Mutating an antibody Fv against human GABARAP

The target was human gamma-aminobutyric acid receptor-associated protein (GABARAP).

Target sequence: MKFVYKEEHPFEKRRSEGEKIRKKYPDRVPVIVEKAPKARIGDLDKKKYLVPSDLTVGQFYFLIRKRIHLRAEDALFFFVNNVIPPTSATMGQLYQEHHEEDFFLYIAYSDESVYG

Starting Fv, numbered sequentially along each chain: VH: EVQLLESGGGLVQPGGSLRLSCAASGFTFSNYQMSWVRQAPGKGLEWVSSISKSGSRTYYADSVKGRFTISRDNSKNTLYLQMNSLRAEDTAVYYCARELYIDGSFGDVLDVWGQGTTVTVSS VL: QAVLTQPASLSASPGASASLTCTLRSGFSVGEYYIYWYQQKPGSPPQYLLRYYSDSDKQQGSGVPSRFSGSKDASANAGILLISGLQSEDEADYYCMIYDIIDLVFGGGTKLTVL

The predicted pose of the binder on its target:
Amino acid sequence: MKFVYKEEHPFEKRRSEGEKIRKKYPDRVPVIVEKAPKARIGDLDKKKYLVPSDLTVGQFYFLIRKRIHLRAEDALFFFVNNVIPPTSATMGQLYQEHHEEDFFLYIAYSDESVYG
Amino acid sequence: EVQLLESGGGLVQPGGSLRLSCAASGFTFSNYQMSWVRQAPGKGLEWVSSISKSGSRTYYADSVKGRFTISRDNSKNTLYLQMNSLRAEDTAVYYCARELYIDGSFGDVLDVWGQGTTVTVSS
Amino acid sequence: QAVLTQPASLSASPGASASLTCTLRSGFSVGEYYIYWYQQKPGSPPQYLLRYYSDSDKQQGSGVPSRFSGSKDASANAGILLISGLQSEDEADYYCMIYDIIDLVFGGGTKLTVL
């Protein structure tokens, strides 16, 4: 998956930041959230989040829905490595399995259940 | 009522030591990270140190690293700052502050502050 | 070069508005930071007022009147604290703060006088 955050921030800077954040806040995880390419959904005004490890993916959905002003009937899907994560998983579990070498977890969102 | 009350300030010679205490009440102390912030006479605020909920992780400003030690005793609802090798530039009012996490943000807000305790380092 | 620069003083009339600026040094983009604001009255500890990232991501401190609000001026690379309907009790020192990754960094403070 391609992320604008990675294009705008060099790897060594991302890794240095992520490492410092994880050391200071071991019970929280740093997450980058971006709209999937060609998704027809609202943009986020912020890409970088620091969330409690025990927050569920479902609870994080509600946070993102509010920020992009979705109506109750509007669909929202998360993608991590092109796969939809289970809503019952914690953000800590998702981070442990999928964080990148820069110590960030990368999530794309879309109005469709297929990444594209 | 949420309260923080610092004590242990005083006059000390350069090279000396002091131990500050911060008594917490009205909230579950062990659920919060804590900070020390200082203010030199007529000057602005300067972050000094922070400590995790359990006390297992500690962080220091470069100006105090190696000389100051932050600690906490959650059974006594008390935060401490051990200050060694004191210098004239450490003269300040020292505040303890509670760190409050707000959803999704990087970093905590210092939402509750104590009244401060004065440390004077002078010959 | 200080990371955050605030004017040393500002004066405004009762009932008017005051706009307090917190300018970030070159190399820091205000759009990437939460801007935290604290009020300190003489002889008292600081009190948390509010933080501002965007209109959809802001938080007012407990008991802080709605006449206090935050914003940003991207062209000036600055965070802004707006105080409307100024009252005599608003006379205080105001500090901005950001996190430089994990470090808390305060501005030098602005003394607001209400005349």

All structures and outcomes here were computed, and none was tested experimentally.

Step 1 was heavy Y101→N + light Y53→K, which, per the model, probably impaired recognition severely. Heavy Y101 had rested against target R28 and P52 and hydrogen-bonded to the L50 backbone, while light Y53 had touched target K46. The variant could not be placed reliably, so its contacts were unknown. Losing either ring could have been responsible, and the starting design remained the baseline.

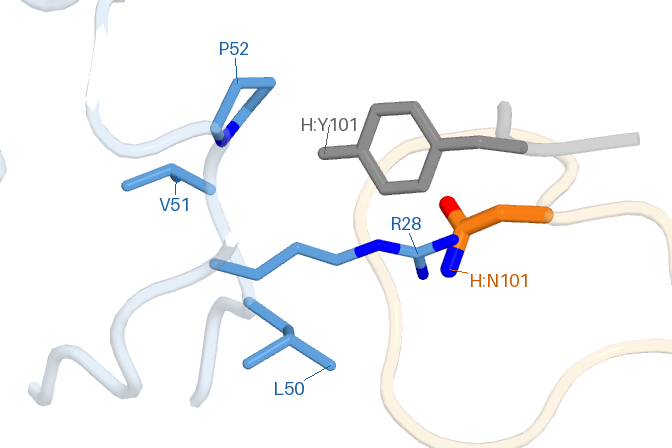
Heavy Y101→N near target R28, L50 and P52, with the old side chain gray, the new one orange and target residues blue. These views use one predicted model apiece and draw its polar contacts as dashes; some don't hold up in repeat predictions, and the text doesn't count them.

With heavy G104→Y + heavy S105→E in step 2, the Fv was predicted to bind more loosely. The tyrosine reached target P52, L55 and L63 but gave up glycine's backbone hydrogen bonds to K46 and L50. The glutamate formed salt bridges with target K46 and R67, while light D57 lost its own to K46, suggesting competition between the acids. Both mutations were dropped.

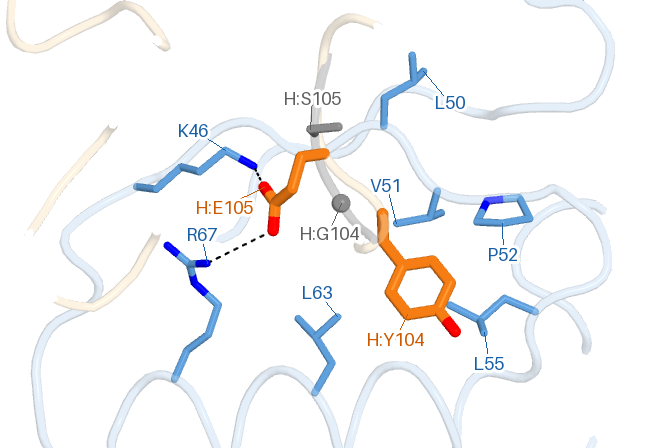
Heavy G104→Y + heavy S105→E among target K46, L50, P52, L55, L63 and R67.

Owing to heavy R57→Y + heavy G104→Y in step 3, the modelled complex strengthened. This time heavy Y104 kept the backbone bond to target L50 while covering nonpolar V51, P52, L55 and L63. Heavy Y57 lay against target K23 and P26, losing arginine's bond to the K23 backbone but removing a positive charge beside lysines. Either change could have helped, and the pair entered the baseline.

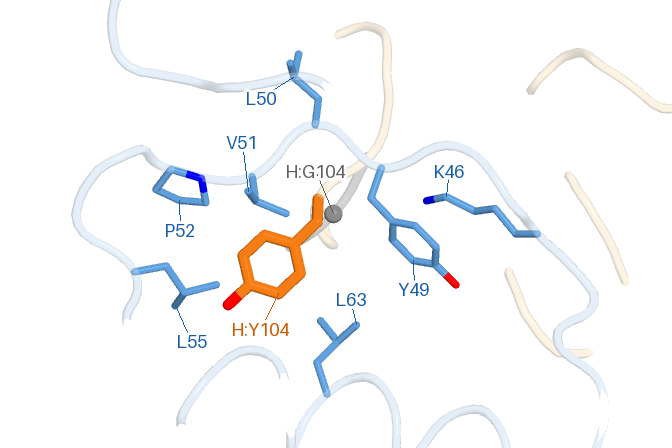
Heavy G104→Y beside target L50, V51, P52, L55 and L63.

The heavy Y57→D + heavy Y104→A variant in step 4 was about level with the baseline in predicted binding. The aspartate still touched target K23. The alanine exchanged the nonpolar patch and L50 bond for contact with target Y49 and a backbone bond to K46. Tyrosine thus seemed dispensable at these positions, although one mutation might have offset the other. The baseline kept both tyrosines.

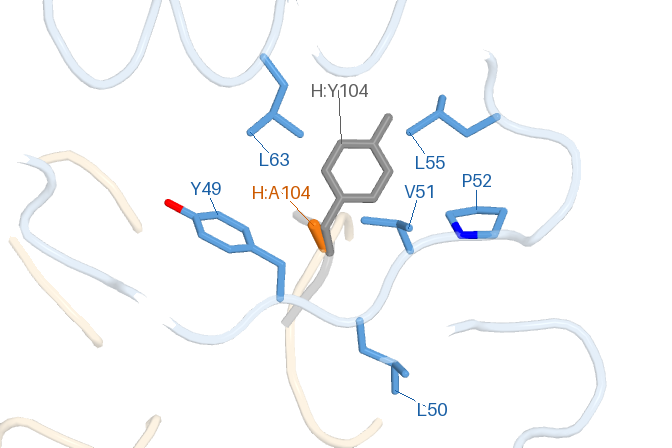
Heavy Y104→A beside target Y49, L50, P52 and L63.

Step 5, heavy K53→G, seemed to hurt predicted binding. The lysine had formed a salt bridge with target D27, whereas glycine made no lasting contact. That bridge apparently outweighed any repulsion from nearby target R28, and the lysine stayed.

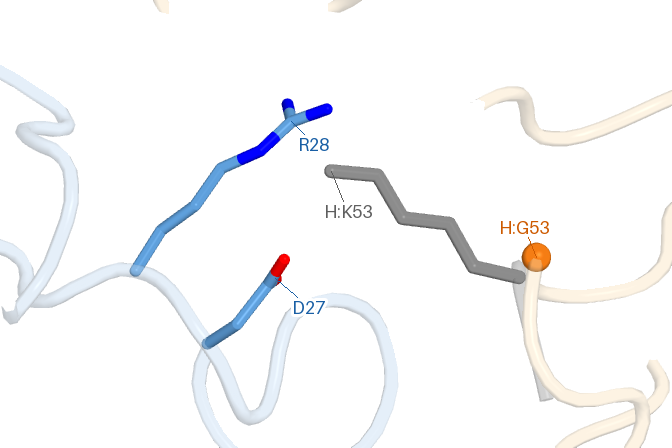
Heavy K53→G near target D27 and R28.

Per the model, heavy D103→G in step 6 probably enhanced recognition slightly. Both residues only grazed target K46, so the contacts did not explain the gain. The glycine was carried forward.

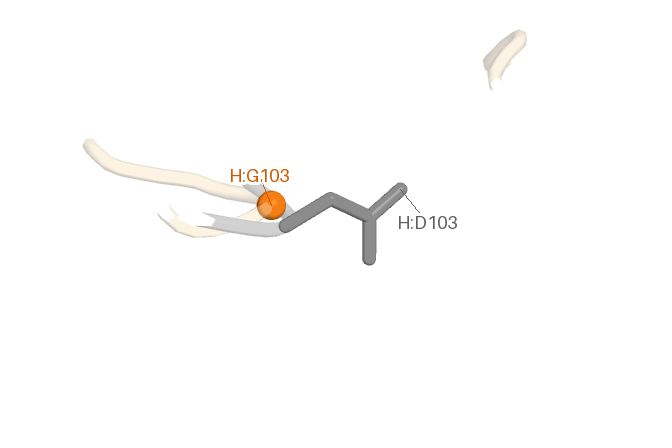
Heavy D103→G, with no target residue close enough to draw.

Once light I102→V was introduced in step 7, the Fv was predicted to bind slightly more tightly. Valine preserved the contacts with target K20 and K24, including a backbone hydrogen bond to K24. Heavy Q33 gained contact with that lysine, while heavy Y59 lost a bond to the target K23 backbone. The smaller side chain may have let its neighbours settle, and it joined the baseline.

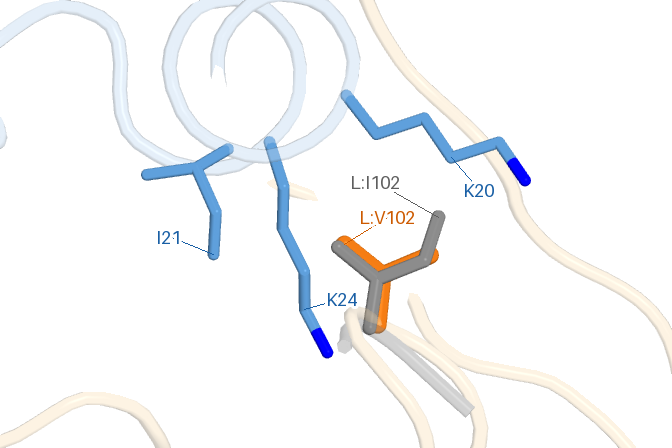
Light I102→V against target K20, I21 and K24.

The heavy S52→N variant in step 8 was essentially no different from the baseline in computed binding. Serine had only brushed target K24. Asparagine hydrogen-bonded to its backbone, but heavy Q33 and Y59 lost their bonds to it. This looked like an exchange of partners with no net benefit, and serine was retained.

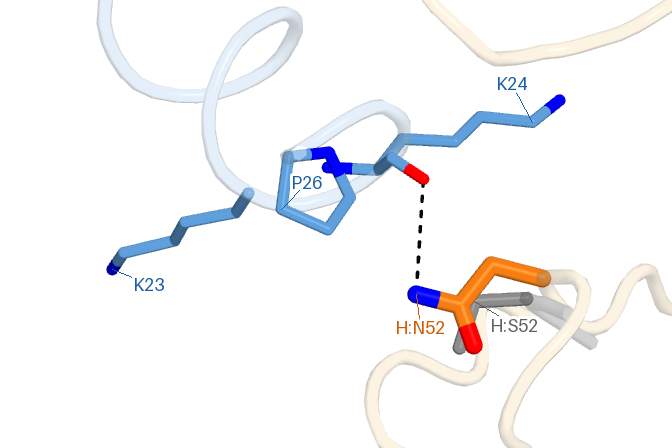
Heavy S52→N near target K23, K24 and P26.

Step 9, light E32→I + light V102→E, seemed to hurt predicted binding badly. Light position 32 lost a faint contact with target H9. Light E102 kept its backbone bond to target K24 but no longer packed against it, and heavy Q33 and E99 also lost their hold on that lysine. A nonpolar residue may have suited the lysine's hydrocarbon stem better than an acid, though neither mutation was tested alone. Both were discarded.

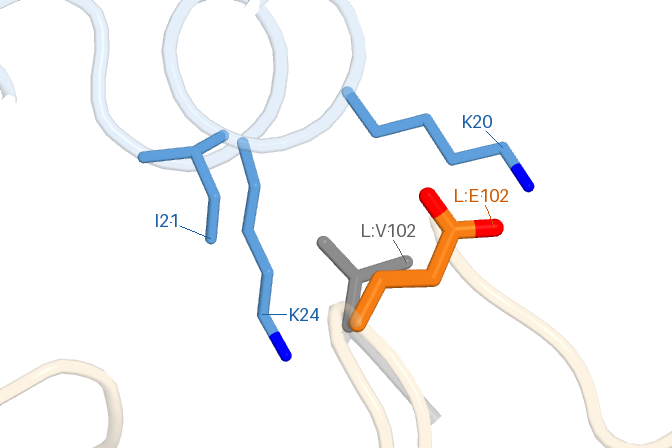
Light V102→E against target K20, I21 and K24.

Per the model, light Y34→W in step 10 probably left recognition intact. Packing against target K46 replaced tyrosine's hydrogen bond to it. Elsewhere, salt bridges to target K24 and K46 disappeared while contacts with K23, P26 and D45 appeared, perhaps balancing out. The baseline was unchanged.

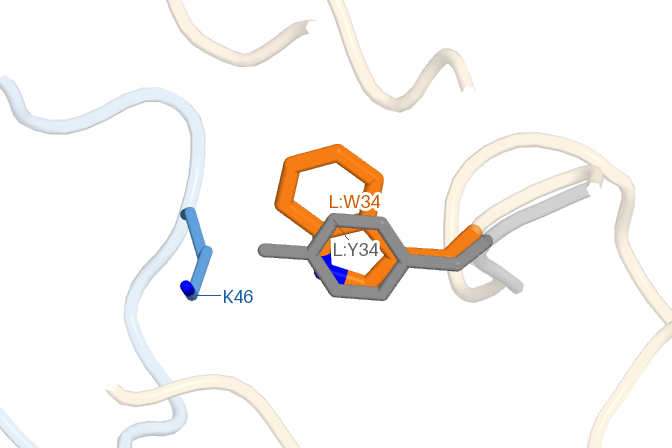
Light Y34→W beside target K46.

With heavy Y59→W + heavy S105→I in step 11, the Fv was expected to bind more loosely. Tryptophan spread across target K20, K23 and K24, and isoleucine leaned on K46, which serine had hardly reached. However, the hydrogen bonds from heavy Y59 and Q33 to the target K24 backbone vanished. The added packing apparently failed to compensate, and neither mutation was kept.

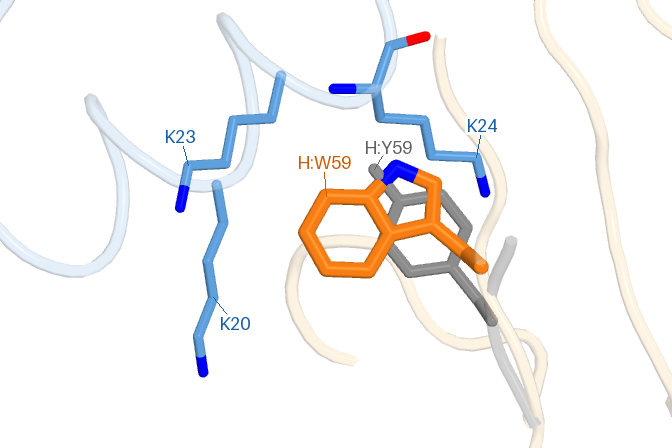
Heavy Y59→W beside target K20, K23 and K24.

Owing to heavy Q33→Y + heavy S105→D in step 12, the modelled complex weakened. Tyrosine retained glutamine's contacts with target K24 and Y25 and added a hydrogen bond to D27, while aspartate, like serine, scarcely met the target. Heavy E99 lost its salt bridge to target K24, but that had been tolerated in step 10, so the cause was unclear. The baseline stood.

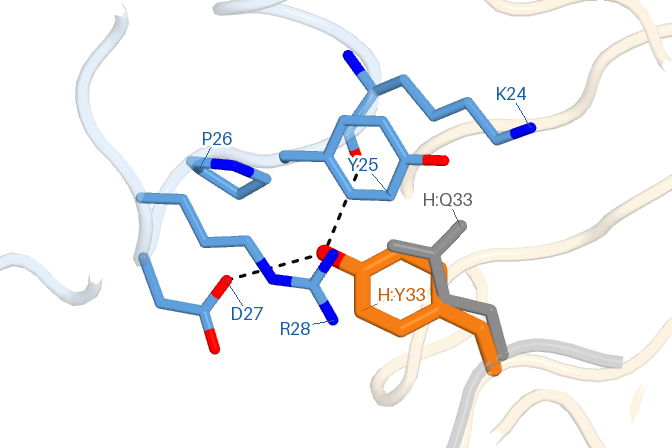
Heavy Q33→Y near target K24, Y25 and D27.

The heavy Q33→P + heavy F106→W + light I101→G variant in step 13 was a stronger predicted binder than the baseline. Tryptophan kept phenylalanine's contacts with target I21, P30 and K48 and traded Y49 and L50 for E17 and F104. Light G101 replaced isoleucine's packing against target E17 and K20 with a backbone hydrogen bond to E17. Proline stayed against target Y25 but let go of K24. Plausibly the larger ring filled a hydrophobic pocket better while glycine made room, but their contributions were not separated. All three entered the baseline.

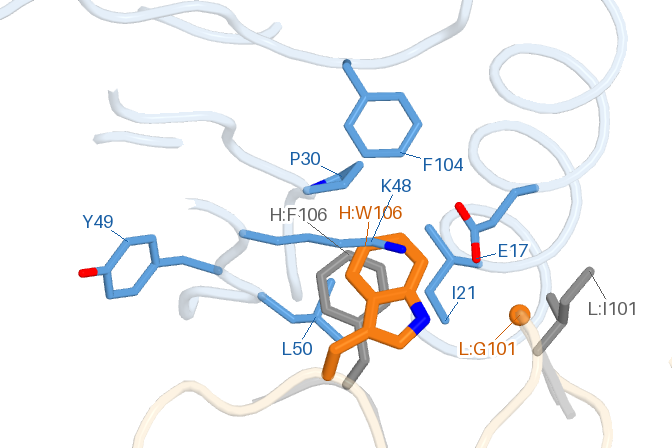
Heavy F106→W + light I101→G among target E17, I21, P30, K48 and F104.

Step 14, heavy Y101→D, seemed to hurt predicted binding. Aspartate made a salt bridge with target R28 but surrendered tyrosine's contact with P52 and its bond to the L50 backbone. The charge pair appeared a poor substitute for the ring and its hydroxyl, consistent with step 1, and tyrosine stayed.

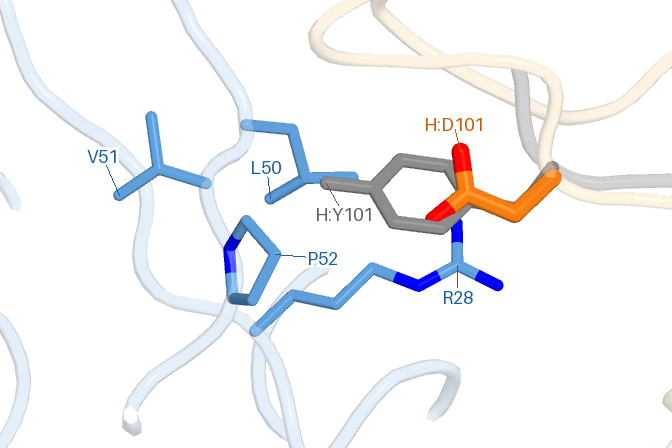
Heavy Y101→D near target R28, L50 and P52.

The best design was the one from step 13, predicted to bind far better than the start. It carried heavy Q33→P + R57→Y + D103→G + G104→Y + F106→W and light I101→G + I102→V.

Final sequence: VH: EVQLLESGGGLVQPGGSLRLSCAASGFTFSNYPMSWVRQAPGKGLEWVSSISKSGSYTYYADSVKGRFTISRDNSKNTLYLQMNSLRAEDTAVYYCARELYIGYSWGDVLDVWGQGTTVTVSS VL: QAVLTQPASLSASPGASASLTCTLRSGFSVGEYYIYWYQQKPGSPPQYLLRYYSDSDKQQGSGVPSRFSGSKDASANAGILLISGLQSEDEADYYCMIYDGVDLVFGGGTKLTVL

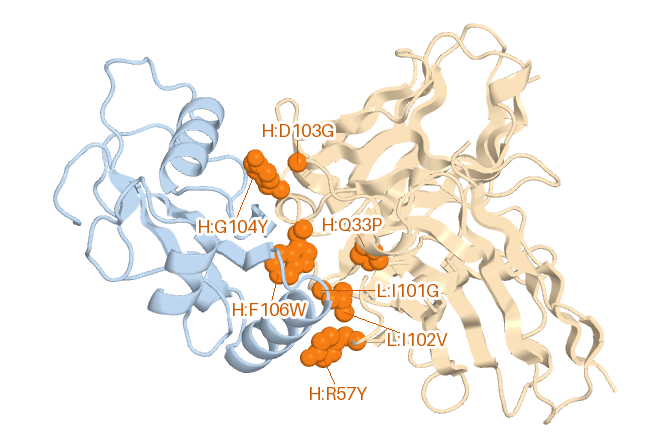
The whole final complex, with the target pale blue, the binder pale orange and side chains that differ from the start as orange spheres.

Overall, the predictions favored an aromatic heavy-chain loop on the target's nonpolar surfaces: heavy Y101 against target R28 and P52, heavy W106 against target I21, P30 and F104, and heavy Y104 over target V51, L55 and L63, its backbone paired with L50. Only heavy Y101 was tested alone, and alanine was tolerated at heavy 104 in one pairing. Around that core, they favored a lysine at heavy 53 facing target D27 and, slightly, glycine at heavy 103 and valine at light 102. Proline at heavy 33 and glycine at light 101 were favored together with heavy W106. Heavy Y59 supplied hydrogen bonds to the target backbone, and acids at heavy 99, heavy 108 and light 57 paired with target K24, R28, K46 and R67.

The predictions disfavored removing heavy K53 or replacing heavy Y101 with a short polar residue. On evidence from paired mutations only, they also disfavored an acid at light 102 and acidic or bulkier replacements for heavy S105. Extra salt bridges and hydrogen bonds were no reliable gain when they displaced existing contacts.